# Side-chain edits at a nanobody interface with an IS4-like transposase domain

An aspartate on one of the target's helices marked the binding site: the starting nanobody both packed against it and hydrogen bonded to it, beside a patch of alanines. The target was a transposase IS4-like domain-containing protein from Streptomyces. All structures and binding outcomes described here were computed, and none was measured.

Target sequence: MALPPARLPALEHTAYGYFAKWADEGVFAQLHGPLRQLLREKEGRDTEPSACVIDAQSVKTSSTSVHASGQGIDAGKKIVGRKRSIVTDTLGFLLTALVTAASVQGSVVGTQLLDQVAAHHPRVRKAWVDGGYRQHLAEHAATLGIDMEITAHTPGTRGFTPIPKRWAVERTYGWLMLHRRLARDYETLTIRSEAVMHIAMTGLMARSLTRDNAISWRDPKKAAKRTIPE

Starting nanobody: QLQLVESGGGLVQAGGSMRLSCAASGTTDNVLFGWHRQAPGKQRELVARIYGKDIMYDDSVKGRFTISRDNTKNTVYLQMNSLKVEDTAVYYCAAWKVFTYSLDSPRNHYWGQGTQVTVSS

In silico complex, binder last:
Amino acid sequence: MALPPARLPALEHTAYGYFAKWADEGVFAQLHGPLRQLLREKEGRDTEPSACVIDAQSVKTSSTSVHASGQGIDAGKKIVGRKRSIVTDTLGFLLTALVTAASVQGSVVGTQLLDQVAAHHPRVRKAWVDGGYRQHLAEHAATLGIDMEITAHTPGTRGFTPIPKRWAVERTYGWLMLHRRLARDYETLTIRSEAVMHIAMTGLMARSLTRDNAISWRDPKKAAKRTIPE
Amino acid sequence: QLQLVESGGGLVQAGGSMRLSCAASGTTDNVLFGWHRQAPGKQRELVARIYGKDIMYDDSVKGRFTISRDNTKNTVYLQMNSLKVEDTAVYYCAAWKVFTYSLDSPRNHYWGQGTQVTVSS
């Protein structure tokens, strides 16, 4: 009599089966959306974003859990693993995420991110991008009615105007990296990695709401209009 | 793979109306559809796009044009009302596959052949 993993196939399969099903159906993104809208209202913003920030990071994978076809080499950084590409609003809340093999070119990922933004966030008309995104991507954004500003990073700054919203994306990646399941990519399938990212972001948003439980969310124009009678 | 066939263009007097159709063949799940136009001597520009219930219009046509989709016929429409001479252009149907679970498709956007709309004063 062995203790194979299959001894609990119904429970293990059922639990993972629900995760896989919900990931495939976009349930985690559907849960994420209303929380983002609430937090945008708390910050005095329209519930639907009109601008976004796009960036990417490469992360290593666990060599024992990821099939070779699900990995790639980021030639510029010699990283064997995956690329996490995200779009956030200007507060750093996730709008969309794509996980690919690290070898996938940024322009391919960028066009797909823009298509998702156009499909799911129709009021977005402005996008800032950081890193090595190219002018061809700006042309693609224009076909979708999105004004994309490429912020080149050179040794030293370009000097005169730093990117006003870069901190939002950097904070988001910093939060993601605090999760043990996201310090490396442990997921066999990239869509499962995307789901884990949504779960982590939901945790961030729930922590923000829970920390402010005493504060009323009644006035979407200004959270600070919590009436101190003066 | 997705193919787009436009129809409905032609000559119309200013102030008139016209309806363009774009029949799509192939799988249209998770497809963003759009209408673009290119006036003589100008670059192609977005007129409207639709994904599910989400619609965006260029400001120059808002209130005059309506984009819609009939999923049972896999057809996207552009109803153009209160037409102006400056609406004269070749109108192109466009589609972008919004990927589902794979980024390995080398081509994710498609264009029709275009249909001429001419608005006379």

Residues were numbered sequentially along each chain, without an antibody numbering scheme. Each mutant was built on and compared with the baseline, the best design up to that point.

## CDR3 and CDR2 along the target helices

Modeling suggested that, upon the V98E and Y101M edits in CDR3, the binder lost much of its affinity. In the baseline, V98 lay against target D115, Q116 and A119, while Y101 touched target I191 and hydrogen bonded to the backbone of target D24. The mutant could not be placed reliably. A glutamate near D115 may have been repelled, and methionine lacks tyrosine's hydroxyl, but the two effects were not separated. Neither edit was kept.

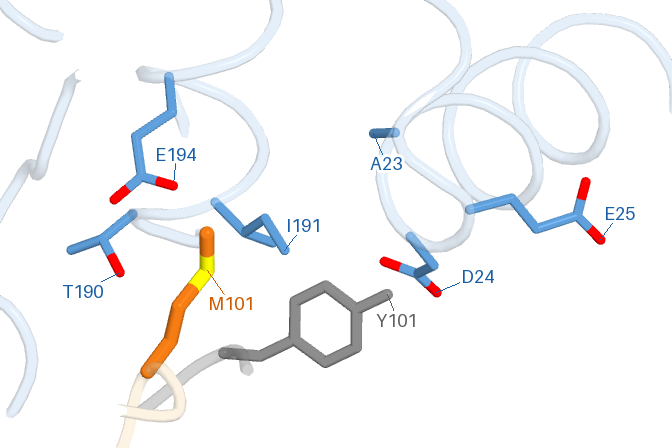
Y101M overlaid on the earlier pose near target D24, I191 and E194, with the old side chain gray, the new one orange and target residues blue. Dashes in these pictures mark polar contacts in a single prediction; some don't hold up in repeat predictions, and the text doesn't count them.

Y51W with Y57E, both in CDR2, was predicted to reduce affinity sharply. Binder Y51 had rested on target A119 and H120, whereas Y57 had only grazed target R125. No dependable binding mode emerged, so it was unclear whether the larger ring, the added charge or their combination was responsible. The starting design remained the baseline.

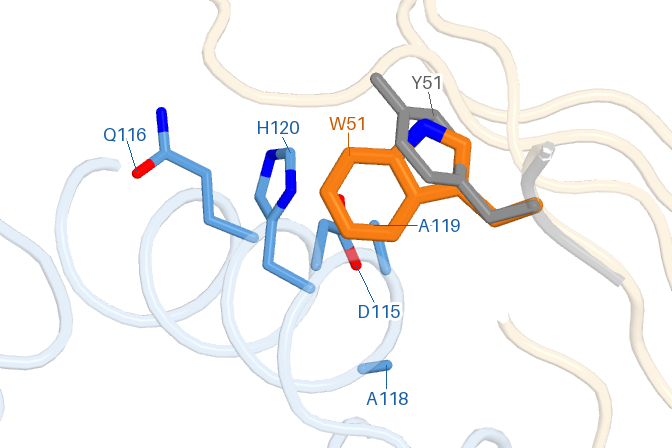
Y51W overlaid on the earlier pose, with target A118, A119 and H120.

In silico, the Y101H mutant's affinity improved greatly over the baseline. Histidine gave up the bond to the target D24 backbone, stayed against target I191 and formed a hydrogen bond to target E194. Its compact ring can donate a hydrogen bond to a carboxylate while still covering a hydrophobic neighbor, which probably explained the gain. Y101H was carried forward.

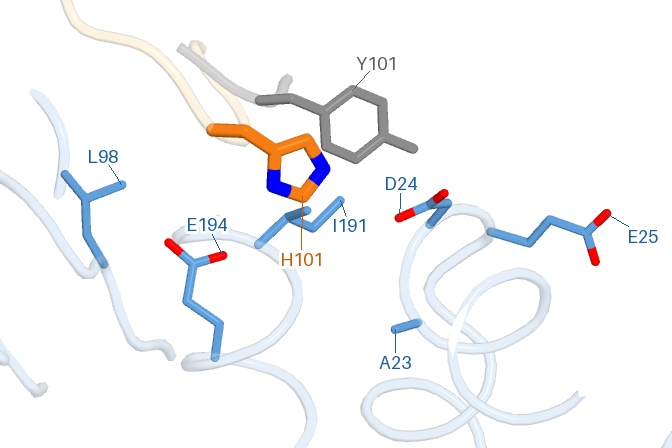
Y101H with target D24, I191 and E194.

## Around the alanine patch

With Y51R, the binder's predicted association with the target deteriorated markedly. The tyrosine ring had covered target A119 and H120, and the mutant had no well-defined pose. A flexible, charged arginine was probably a poor substitute for an aromatic face on this surface. Tyrosine was retained.

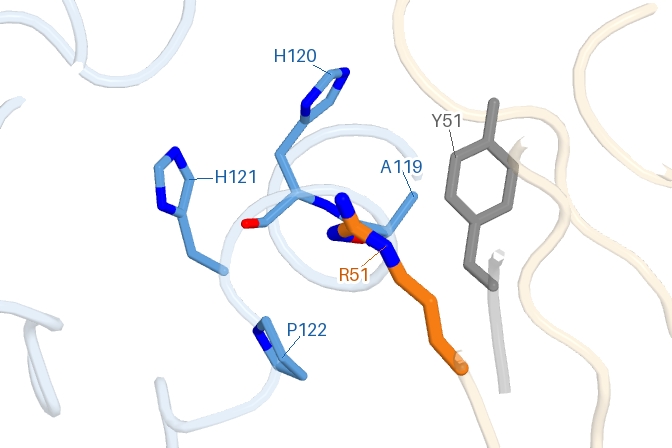
Y51R with target A119, H120 and P122.

Modeling suggested that the L32F edit in CDR1 cost the binder much of its affinity. Leucine had sat against target A118 and A119, and no reliable complex was obtained with phenylalanine. Alanines let a partner approach a helix closely, so there may have been too little room for a larger, rigid ring. The edit was dropped.

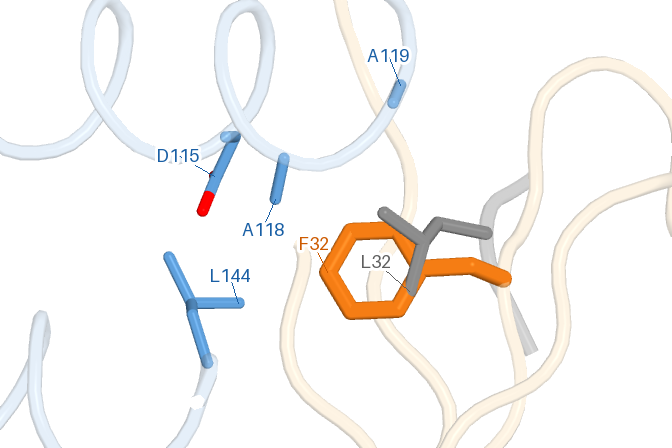
L32F with target D115, A118, A119 and L144.

V98Q was predicted to reduce affinity severely relative to the baseline. Valine had contacted target Q116 and A119, but the mutant's position on the target was uncertain. This single edit added no charge, so repulsion need not have been the whole problem in the earlier mutant containing V98E. Both results fitted a preference for a short, nonpolar side chain, and V98 stayed.

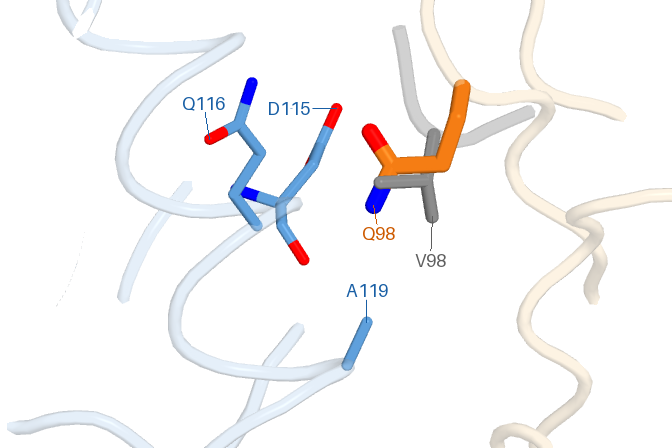
V98Q overlaid on the earlier pose, with target D115, Q116 and A119.

In silico, the affinity of the mutant carrying R49I and L103V declined steeply. In CDR2, R49 had lain against target A118 and hydrogen bonded to the backbones of target A118 and L144. In CDR3, L103 had touched target T100 and V104. Isoleucine cannot make arginine's side-chain hydrogen bonds, and valine has less reach than leucine. Either loss could have mattered, but no trustworthy pose was available to examine. Both edits were discarded.

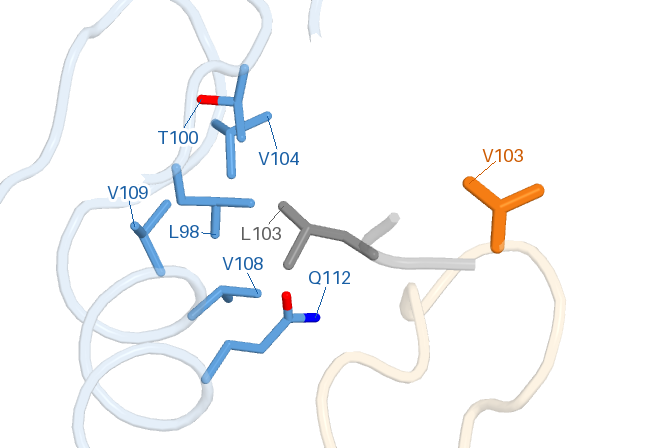
L103V overlaid on the earlier pose, with target L98, T100, V104 and Q112.

## The target loop and strand flanking the helix

With D54L and S102D, the modeled association deteriorated substantially. In the baseline, binder D54 lay against target P122, and the backbone of binder S102 hydrogen bonded to target Q112. The mutant shifted its pose, bringing L54 against target K42 and L209 and leaving D102 without a consistent partner. Binder L32 also lost its contact with target A119, and binder N108 its hydrogen bond to target D115. The new leucine contacts thus came with the loss of established ones, although neither edit could be blamed alone. The baseline was unchanged.

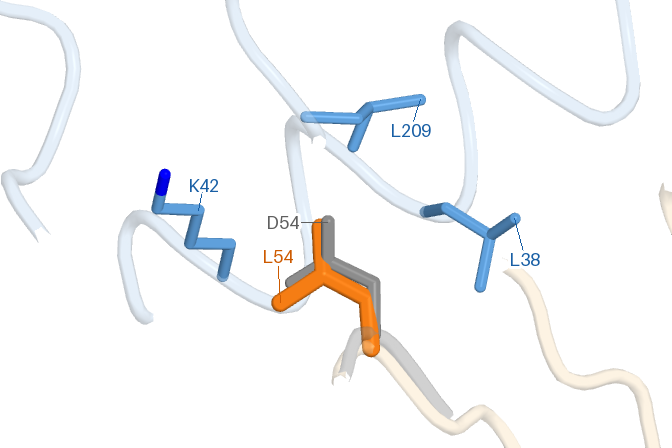
D54L with target L38, K42 and L209, the earlier binder overlaid on the new pose.

Modeling suggested that, upon Y57E and S102V, the binder retained its affinity. Position 57 still hydrogen bonded to target R125 through its own backbone, an interaction that needs no particular side chain. V102 exchanged serine's backbone bond for packing against target L98, T100 and Q112, while binder L32 lost touch with target A119. These changes may have offset one another, and neither edit was adopted. Y57E was therefore tolerable here, despite its part in the earlier unfavorable pair with Y51W.

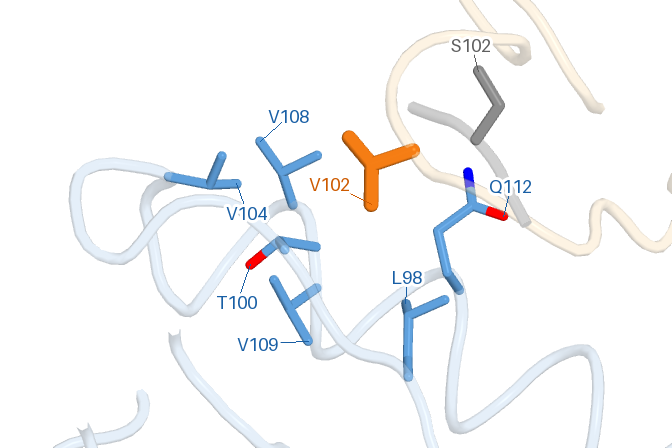
S102V with target L98, T100 and Q112.

F99Y was predicted to preserve affinity for the target. Both phenylalanine and tyrosine hydrogen bonded to target Q116 through the binder's main chain, and the added hydroxyl apparently found no useful partner. The baseline kept F99.

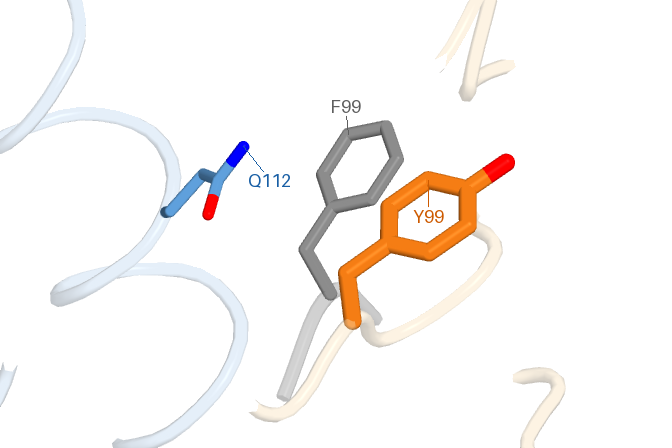
F99Y with target Q112.

In silico, the affinity of the mutant combining D54N and W96I improved over the baseline. N54 stayed against target P122 and added a hydrogen bond to the backbone of target A119. In CDR3, the smaller I96 kept tryptophan's contact with target D115 but not with target L144, and binder L32 no longer touched A119. Unlike aspartate, asparagine can donate a side-chain hydrogen bond to a backbone carbonyl, a plausible source of the gain. Its contribution was not isolated from that of W96I, however, and both edits entered the baseline.

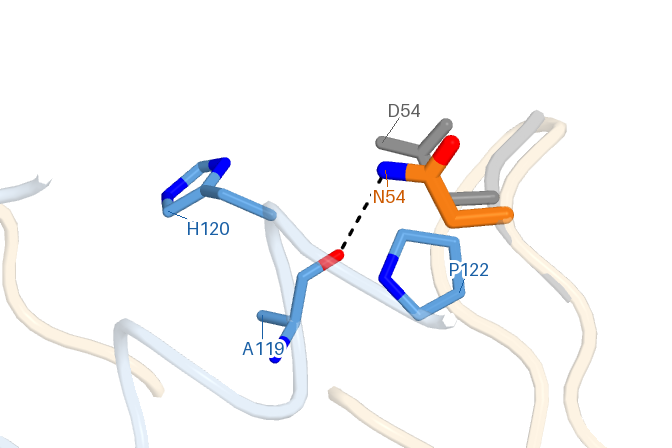
D54N with target A119, H120 and P122.

## CDR3 near target Q112 and CDR2 near target H120

With L103I, the predicted association seemed to hold. Leucine had packed against target T100, whereas isoleucine instead made a backbone hydrogen bond to target Q112. Swapping these equally sized hydrophobic residues apparently traded one contact for another of similar value, and the edit was not kept.

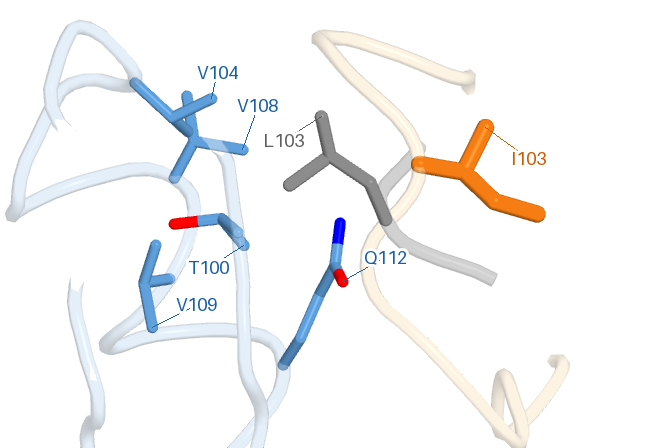
L103I with target T100, V104 and Q112.

Modeling suggested that the binder's affinity was essentially unchanged by S102L. Serine and leucine each only brushed target Q112, so the extra hydrophobic surface probably had little to bury itself against. S102 remained in the baseline.

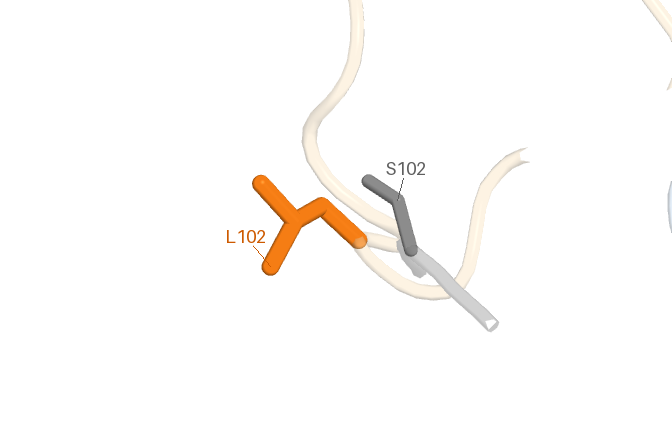
S102L, with no target residue near enough to be drawn.

Y51W with D104E was predicted to leave affinity level with the baseline. Tryptophan covered target A119 and H120 as tyrosine had, binder position 104 stayed in marginal contact with target Q112, and binder V98 gained a contact with target D115. Neither edit was adopted. Since Y51W and Y57E had now each been tolerated in another setting, their earlier joint loss may have depended on the pairing or on the starting background. The contacts did not settle which.

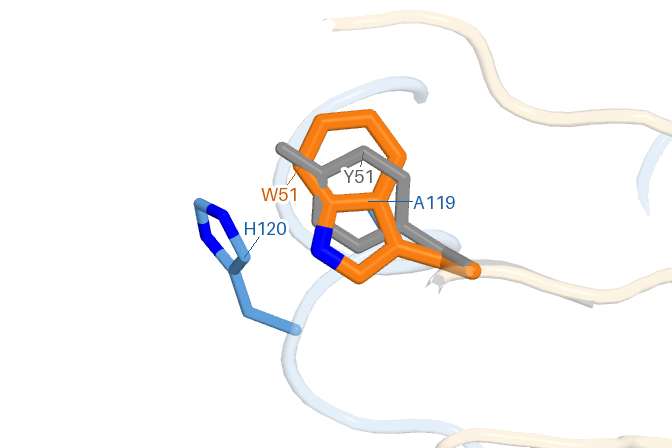
Y51W with target A119 and H120.

## The interface as a whole

The best design carried D54N, W96I and Y101H. It was predicted to bind far better than the starting nanobody, and its interface was modeled with confidence.

Final nanobody: QLQLVESGGGLVQAGGSMRLSCAASGTTDNVLFGWHRQAPGKQRELVARIYGKNIMYDDSVKGRFTISRDNTKNTVYLQMNSLKVEDTAVYYCAAIKVFTHSLDSPRNHYWGQGTQVTVSS

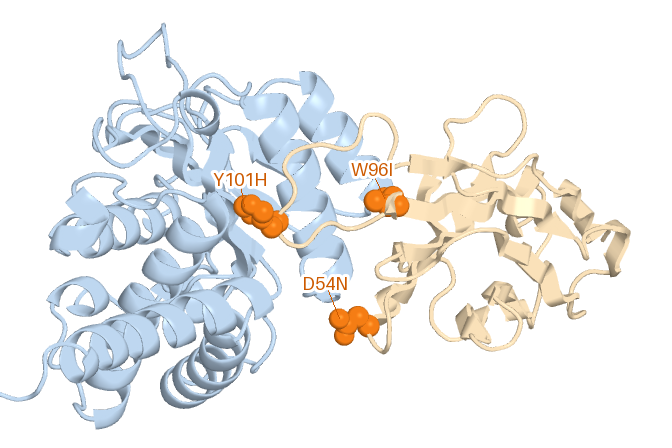
The final complex, with the target pale blue, the binder pale orange and the side chains changed by D54N, W96I and Y101H as orange spheres.

The predictions favored a binder that fitted closely along the target helix from D115 to H120. Binder L32 and V98 supplied aliphatic packing against the alanines, I96 lay against target D115, and position 51 suited an aromatic ring, either tyrosine or, in one background, tryptophan. Binder L46 and L103 extended the packing to target L144 and T100, respectively.

Around this core, the predictions favored polar groups matched to specific partners. The clearest case was histidine at binder position 101, which in the final model packed against target T190 and I191 and hydrogen bonded to T190 and E194. Binder R49 and N54 bonded to the target backbone, although both were tested only in paired edits. Binder N108 and H109 bonded to target D115, and binder D59 formed a salt bridge with target R125, but these positions were never varied.

The conservative edits at binder positions 99, 103 and 104 that kept a similar or larger size offered no predicted gain, nor did hydrophobic residues at 102. Mutants containing R49I with L103V, or D54L with S102D, fared poorly as pairs. The predictions argued most directly against disturbing the fit at the alanine patch with a bulky ring at binder position 32, arginine at 51 or a longer polar side chain at 98.